# Mutants of a minibinder against a DUF4296 domain-containing protein

The target is a DUF4296 domain-containing protein from Chitinophagaceae.

Target sequence: MKRILYIMMMTLGLAFSATAQDGGPGGRMRQRMQEYLQTRLHLSDSEAERFTPVFINYFNELRQVNQQYRGDRLILQQKIVDLRLRYRDQFRPIMGEKRSNDIFVYEHDFVDQVKRIREERLQNRPNYDRPGKRF

Starting binder sequence: SDEEERRRRKKRRLVKLMYELRPILKEEFAEFFFGEVDDDFFDFADETFEIYAEEKADEWASDPDITVETIVRGMAEFLMMQYVLFILIQTV

Predicted complex (target, then binder):
Amino acid sequence: MKRILYIMMMTLGLAFSATAQDGGPGGRMRQRMQEYLQTRLHLSDSEAERFTPVFINYFNELRQVNQQYRGDRLILQQKIVDLRLRYRDQFRPIMGEKRSNDIFVYEHDFVDQVKRIREERLQNRPNYDRPGKRF
Amino acid sequence: SDEEERRRRKKRRLVKLMYELRPILKEEFAEFFFGEVDDDFFDFADETFEIYAEEKADEWASDPDITVETIVRGMAEFLMMQYVLFILIQTV
């Protein structure tokens, strides 16, 4: 009993600390979003190599801004816009004017797609309250 | 077959274990963020927990080397992935 609790506490600390690493769950979500963006933006291999370190920094800052300002929706919105404008300036020399604006449209599309997949999986669960799903 | 029956029993034990671990993991997750996790997040994560538990238990029932440490790590990663998604949804 106590040994299992200690193992769980140690493992949880390591797992949560790993979210800052590329192999952790935050890194895997970033990788999925990055791959989506690279596909939609039609980045060359050279462009993708230059894009990668900038996008890693952007994604990390986006999480930090959300964490820091989650209690104030207006300030959070302001900080997110400011962040996106700063990173647009960094993306522009890598992929040009149009694609540096398109990133944020595709980011929104990515999140919407993940939301839809999640909702579809929830809808496919058995449920007495959804008789229209049986046919 | 006897092998498939053992696998189904193991899957049921794994699902039961993950449900028993869930409240402990929620407490440790909240402590990791210094108690500043929105209750709406845990409701968000709970919406998909059953799906996660069934899928992972199905996968792990076929793994003769599965350990409690791997299960706890997987569940912690699930919570963190849900948290990252919860945050992203608020930013768009």

All structures and effects on binding described here are computed predictions, and none has been measured.

## Glu50His, Glu69Met and Met81His

With Glu50His, Glu69Met and Met81His in the starting binder, computed binding goes down sharply. Originally, Glu50 in binder helix 2 forms a salt bridge with target Arg125. In helix 3, Glu69 rests against target Ile7, and Met81 against target Pro25 and Met29. The mutant cannot be placed reliably on the target. A mostly neutral histidine would be a poor substitute in the salt bridge, but no single mutation can be blamed.

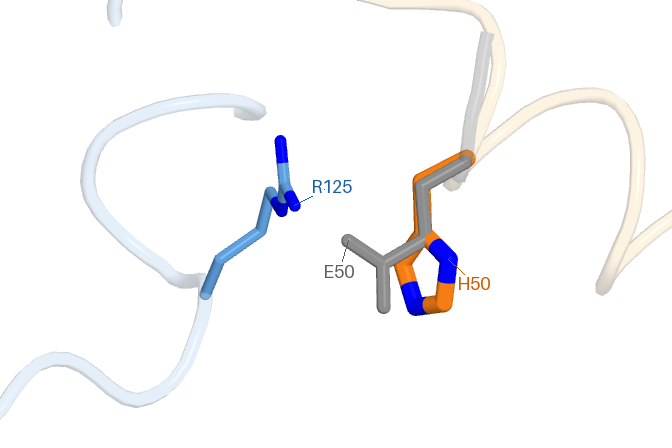
Glu50His beside target Arg125, overlaid on the earlier pose, with the old side chain gray, the new one orange and target residues blue. Here and below, any dashes link polar atoms that lie close in one sampled model; the discussion ignores those that don't recur across predictions.

## Leu88Pro

Leu88Pro alone is predicted to be severely damaging. In the starting design, Leu88 extends from helix 3 into a hydrophobic patch of target Met29, Met33 and Phe59. No dependable complex emerges for the mutant. Proline has less reach than leucine and lacks the amide hydrogen that a helix needs, so it probably both vacates the patch and distorts the backbone.

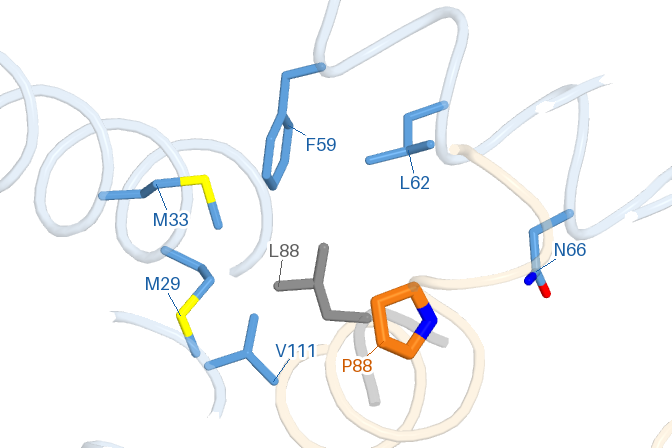
Leu88Pro overlaid on the earlier pose, near target Met29, Met33 and Phe59.

## Phe44Asp and Thr48Glu

The Phe44Asp, Thr48Glu mutant is a poorer predicted binder than the starting design. Both original residues lie in helix 2 against target Arg118, with Phe44 also hydrogen bonding to it through the backbone and Thr48 touching target Leu122. The mutant's placement is uncertain. Although acids might seem suited to a nearby arginine, they may sacrifice packing against the leucine and the arginine's hydrocarbon stem.

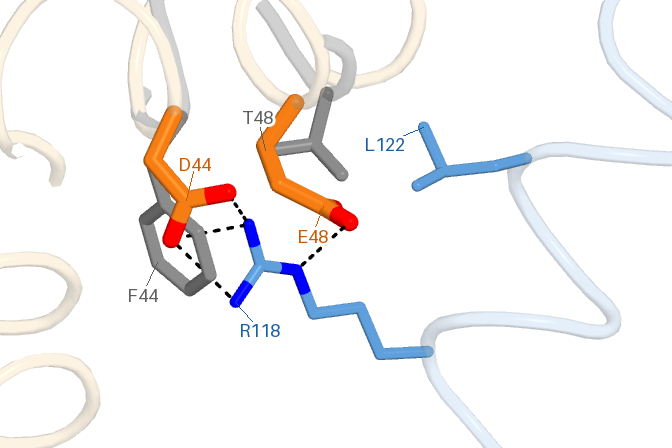
Phe44Asp and Thr48Glu with target Arg118 and Leu122.

## Met81Asp

Met81Asp is predicted to improve binding, and the mutant becomes the best design so far. In helix 3, methionine's packing against target Pro25 and Met29 gives way to a hydrogen bond from aspartate to the Met29 backbone. Met29 lies near the start of a target helix, where exposed amides plausibly favor a short polar acceptor. Elsewhere, binder Gln82 gains a hydrogen bond to target Arg118.

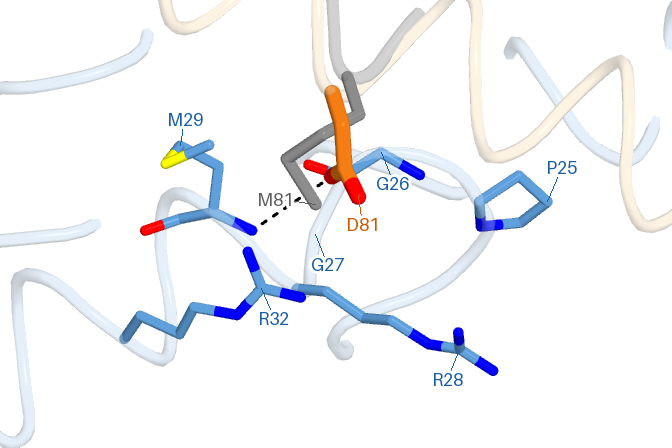
Met81Asp beside the target stretch from Pro25 to Met29.

## Glu55Phe and Ile89Val

Adding Glu55Phe and Ile89Val to the Asp81 design is predicted to impair binding. Glu55 in helix 2 forms a salt bridge with target Arg121, whereas phenylalanine finds no consistent partner. In helix 3, valine preserves isoleucine's contact with target Lys115. The lost charge pair is the likelier cause, although the mutations come together and binder Gln82 also loses its bond to target Arg118.

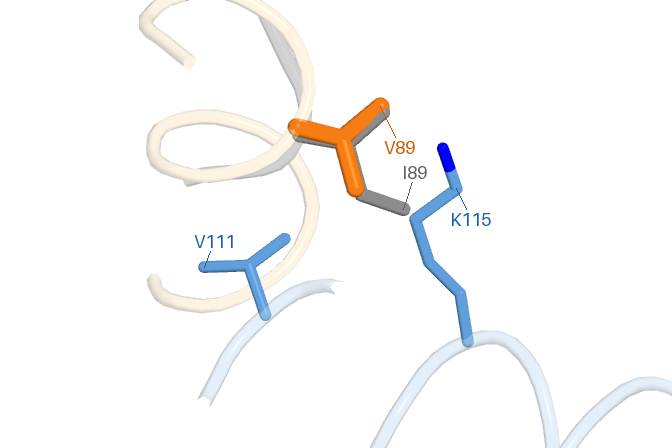
Ile89Val with target Val111 and Lys115.

## Ile87His, Leu88Asn and Gln90Leu

The mutant carrying Ile87His, Leu88Asn and Gln90Leu is predicted to bind far more weakly than the best design so far. Before these helix 3 mutations, Ile87 lies against target Arg63 and Asn66, Leu88 meets target Met33, Phe59 and Val111, and Gln90 hydrogen bonds to target Asn66. The new contacts cannot be assigned with confidence. Placing a polar asparagine in the hydrophobic patch is a plausible cost, though the other mutations may contribute.

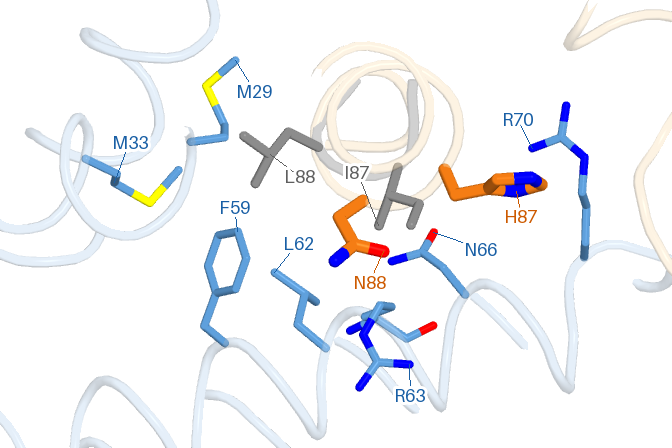
Ile87His and Leu88Asn near target Met33, Phe59, Arg63 and Asn66.

## Leu25Met and Asp38Glu

Leu25Met and Asp38Glu leave computed binding about the same and are not carried forward. Methionine in helix 1 touches target Leu12 as leucine does, and glutamate in the following loop stays against target Arg70. Each mutation preserves the character of the side chain, hydrophobic or acidic, which probably explains the tolerance. A new salt bridge between binder Asp40 and target Arg70 brings no evident benefit.

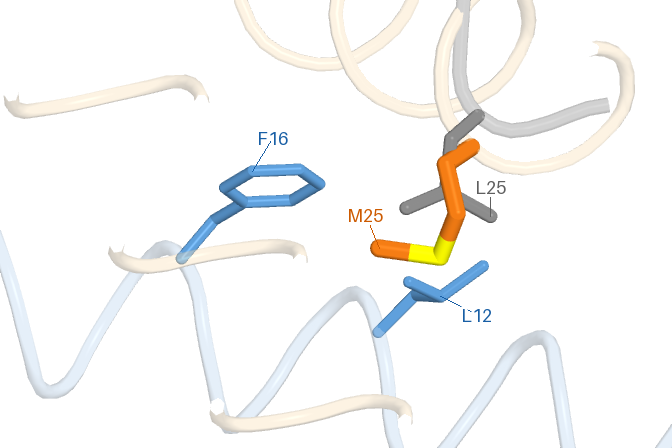
Leu25Met with target Leu12 and Phe16.

## Phe44Tyr, Glu47Ser and Thr48Asn

Together, Phe44Tyr, Glu47Ser and Thr48Asn are predicted to impair binding greatly. In the best design so far, this face of helix 2 covers target Arg118 and Leu122, and Glu47 forms a salt bridge with the arginine. The mutant has no well-defined binding position. Serine removes the charge, while tyrosine and asparagine make the packing surface more polar, and any of these changes could matter.

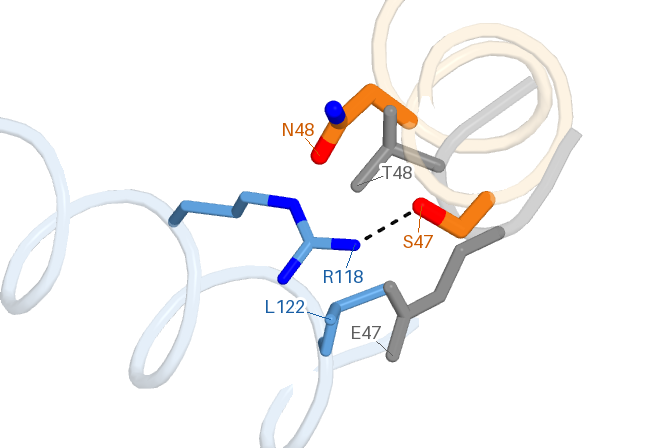
Glu47Ser and Thr48Asn with target Arg118 and Leu122.

## Met80Trp and Val92Gln

Computed binding goes up with Met80Trp and Val92Gln, which join Asp81 in the best design so far. Tryptophan in helix 3 covers the same target residues as methionine: Phe16, Thr19, Pro25 and Gly26. At the binder's C terminus, glutamine keeps valine's contact with target Val111 and replaces packing against target His108 with a hydrogen bond. Either that bond or the broader ring surface could account for the gain.

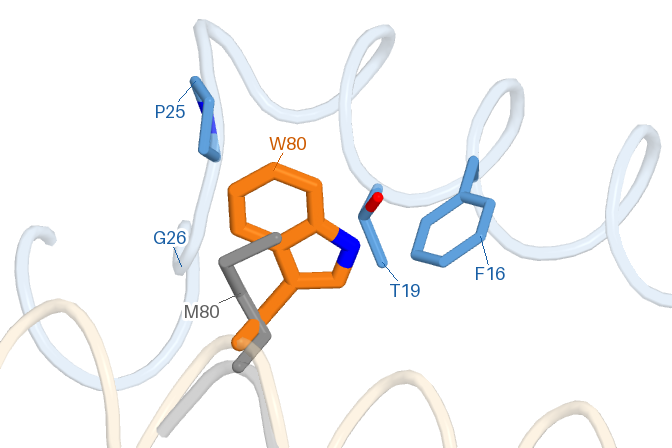
Met80Trp with target Phe16, Thr19, Pro25 and Gly26.

## Phe44Tyr, Trp80Met and Asp81Met

Combining Phe44Tyr with the reversions Trp80Met and Asp81Met gives a much poorer predicted binder. Tyr44 retains phenylalanine's interactions with target Arg118. Met80 still touches target Phe16 and Pro25 but loses Thr19 and Gly26, while Met81 rests on target Met29 without the backbone hydrogen bond. The salt bridge from binder Glu77 to target Arg28 also disappears. Since Met81Asp alone is favorable, reversing it probably explains part of the decline.

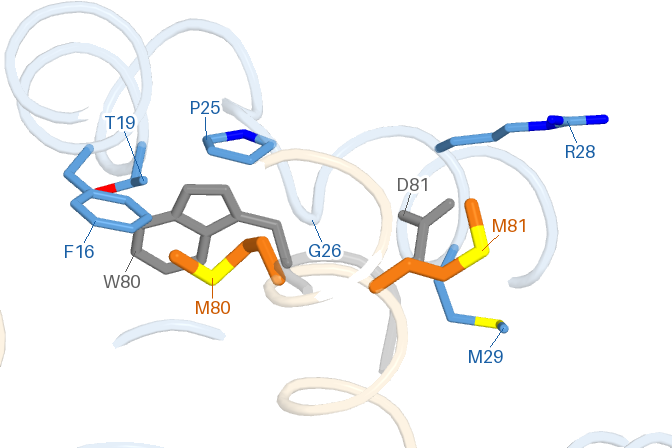
Trp80Met and Asp81Met near target Phe16, Pro25, Arg28 and Met29.

## Asp81Ser

Asp81Ser is predicted to be tolerated, with binding similar to that of the best design so far, which keeps aspartate. Serine only grazes target Gly26, Arg28 and Met29 and lacks aspartate's hydrogen bond to the Met29 backbone. That bond therefore seems dispensable. Aspartate's advantage over methionine may owe more to being small and polar so close to the target backbone.

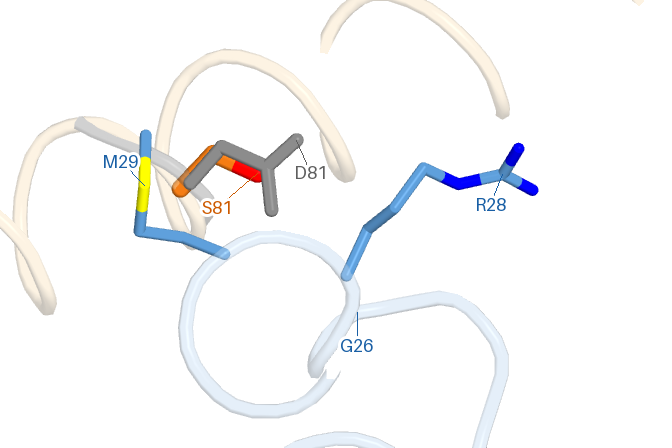
Asp81Ser with target Gly26, Arg28 and Met29.

## Ile51Asp and Glu54Tyr

Ile51Asp and Glu54Tyr, both in helix 2, make little net difference to computed binding, and the mutant is set aside. Aspartate gives up isoleucine's packing against target Arg121 and Leu122 but gains a salt bridge with Arg125 and a hydrogen bond to Tyr128. Where Glu54 touches only target Tyr128, tyrosine also lies along Asp129 and Arg130 and hydrogen bonds to their backbone. Gains and losses may cancel, or both may be small.

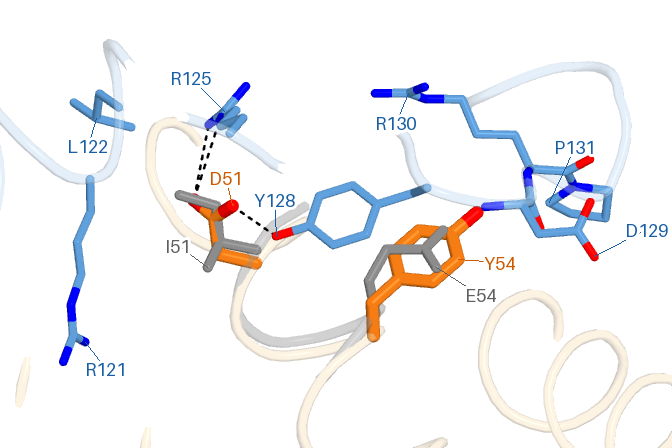
Ile51Asp and Glu54Tyr near target Arg121, Leu122, Arg125 and Tyr128 to Pro131.

## Leu25Val, Ile87Leu and Gln90Asn

Leu25Val, Ile87Leu and Gln90Asn are jointly predicted to be very damaging. In the best design so far, Leu25 touches target Leu12, Ile87 sits against target Phe59 and Arg63, and Gln90 just brushes target Asn66 and Arg73. The mutant yields no trustworthy arrangement, and the contacts do not explain so large a loss from conservative mutations. Side-chain shape at binder position 25 or 87 may matter.

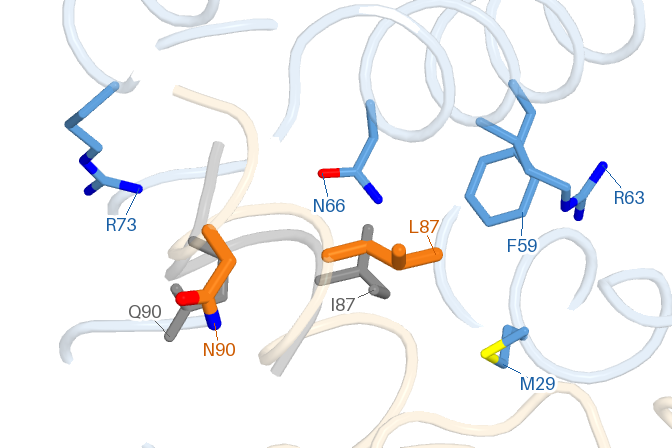
Ile87Leu and Gln90Asn near target Phe59, Arg63, Asn66 and Arg73.

## Phe32Ala, Glu54Tyr and Trp80Met

The mutant with Phe32Ala, Glu54Tyr and Trp80Met is predicted to bind more tightly and becomes the best design so far, retaining Asp81 and Gln92. Phe32 in helix 1 has no stable target contact in the preceding design, whereas Ala32 and its neighbor Phe33 both meet target Phe16, perhaps because removing the ring makes room. Nearby, binder Glu36 gains a salt bridge with target Arg63.

Tyr54 again reaches beyond target Tyr128 to hydrogen bond with the backbone of Asp129 and Arg130. Met80 keeps target Phe16 and Gly26 but loses Thr19 and Pro25. The gain cannot be assigned to any one mutation, but tryptophan is evidently not required in this setting.

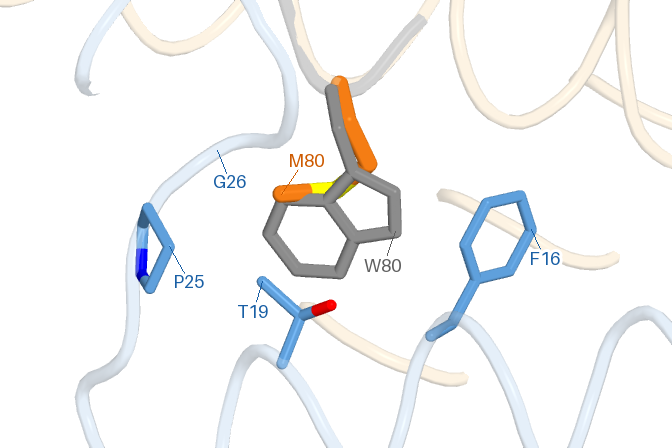
Trp80Met with target Phe16, Thr19, Pro25 and Gly26.

## Glu69Gln

Glu69Gln has no appreciable effect on computed binding and is not kept. Glutamate, early in helix 3, touches target Ile7, while glutamine makes no lasting contact. A carboxylate has no charge to pair with on an isoleucine, and this contact appears to contribute little.

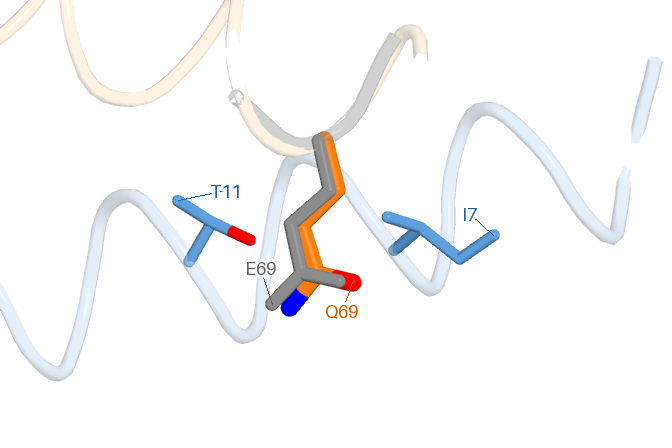
Glu69Gln with target Ile7 and Thr11.

## Phe44Met, Glu55Asp and Ile89Val

Phe44Met, Glu55Asp and Ile89Val are predicted to be tolerated together, leaving the best design so far unchanged. Met44 loses the ring's packing against target Arg118 but keeps the backbone hydrogen bond. Asp55 maintains the salt bridge with target Arg121, and Val89 still meets target Lys115. Valine's acceptance here supports the inference that Glu55Phe is the harmful member of the earlier pair.

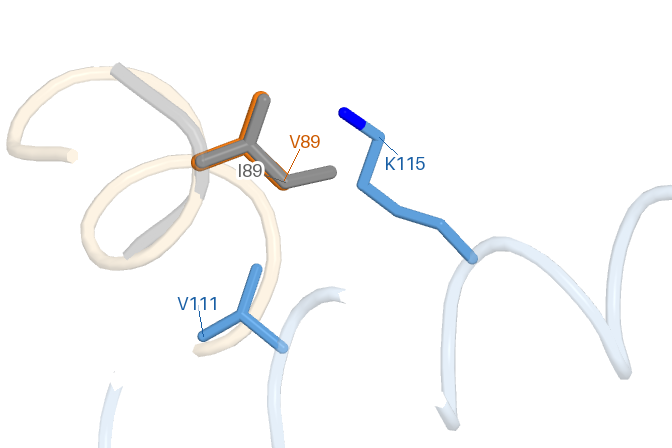
Ile89Val beside target Val111 and Lys115.

## Glu55Asp

On its own, Glu55Asp gives a comparable predicted binder, and glutamate stays. The shorter acid still reaches from helix 2 to form the salt bridge with target Arg121. Taken with the phenylalanine mutant, this suggests that charge matters more here than side-chain length.

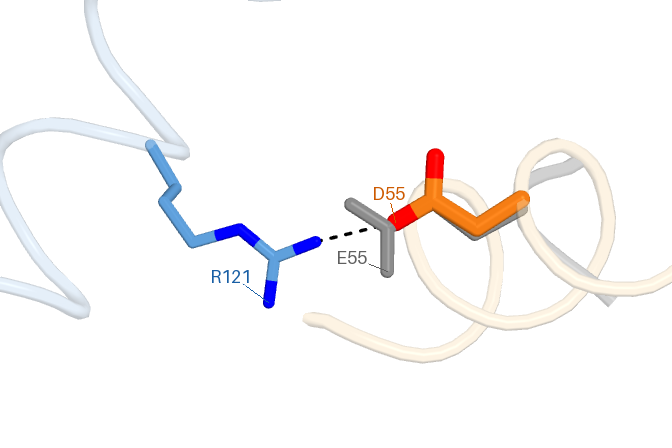
Glu55Asp with target Arg121.

## Phe44Trp and Gln90Val

Computed binding holds roughly steady with Phe44Trp and Gln90Val, and neither is adopted. Tryptophan reproduces phenylalanine's packing and backbone hydrogen bond with target Arg118. Near the end of helix 3, Val90 loses the bond between the Gln90 backbone and target Arg73, and only skims target Asn66, Leu76 and Gln77. Glutamine thus appears inessential, which points toward the accompanying mutations in the earlier losses involving position 90.

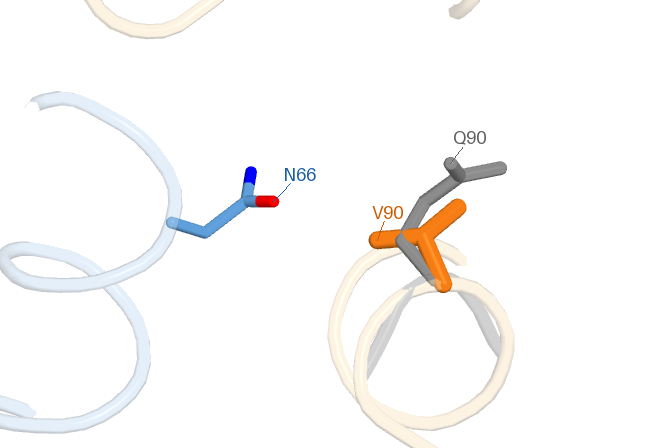
Gln90Val with target Asn66.

## Phe33Val and Gln82Asn

Phe33Val and Gln82Asn are predicted to be neutral as a pair and are not carried forward. In the loop after helix 1, valine loses phenylalanine's contact with target Phe16. In helix 3, the shorter asparagine stays near target Arg118 without glutamine's hydrogen bond. Neither interaction seems to be a main support of the interface.

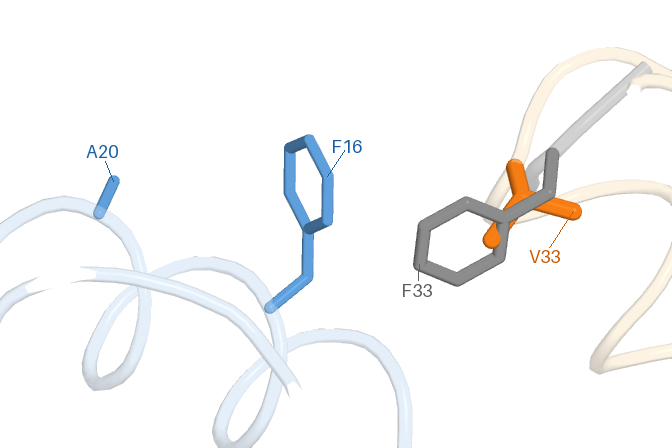
Phe33Val with target Phe16 and Ala20.

## Phe32Ala, Glu54Tyr, Met81Asp and Val92Gln in combination

The best design overall differs from the start by Phe32Ala, Glu54Tyr, Met81Asp and Val92Gln. It is a far better predicted binder, with a confidently modelled interface.

Final binder sequence: SDEEERRRRKKRRLVKLMYELRPILKEEFAEAFFGEVDDDFFDFADETFEIYAYEKADEWASDPDITVETIVRGMAEFLMDQYVLFILIQTQ

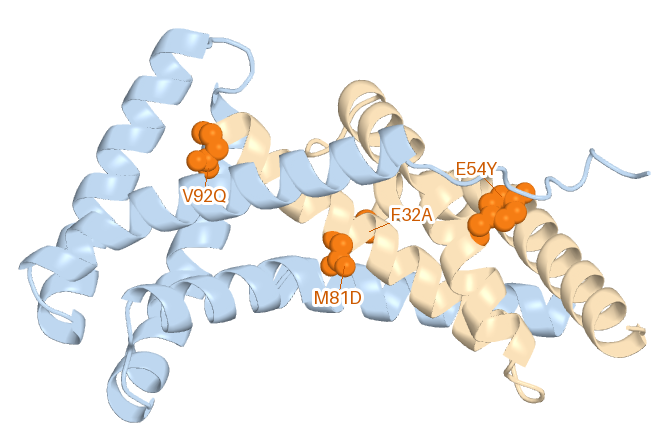
The final complex, with the target pale blue, the binder pale orange and side chains that differ from the start as orange spheres.

## What this target wants from a binder

The predictions favor an unbroken helix 3 with leucine at binder position 88, facing target Met33, Phe59 and Val111, and isoleucine beside it at 87. Position 81 does best with a small polar residue, aspartate or serine, against the target backbone near Met29.

Along helix 2, they favor acids at 47, 50 and 55, opposite target Arg118, Arg125 and Arg121 respectively. The evidence is clearest at 55, where either acid serves. Packing around target Arg118 is compatible with phenylalanine, tryptophan or methionine at binder position 44, alongside Thr48. Binder Ala32 near target Phe16, Tyr54 along the target loop at Asp129, and Gln92 beside target His108 are favored as parts of combinations.

The predictions argue most directly against proline at binder position 88 and methionine at 81. Other mutations to treat cautiously appear only in unfavorable combinations, notably Leu88Asn, Glu55Phe, Leu25Val, aspartate or tyrosine at 44, and replacements of Thr48 or Ile87. Binder positions 33, 69, 82, 89 and 90 each accept at least one alternative with little change in predicted binding.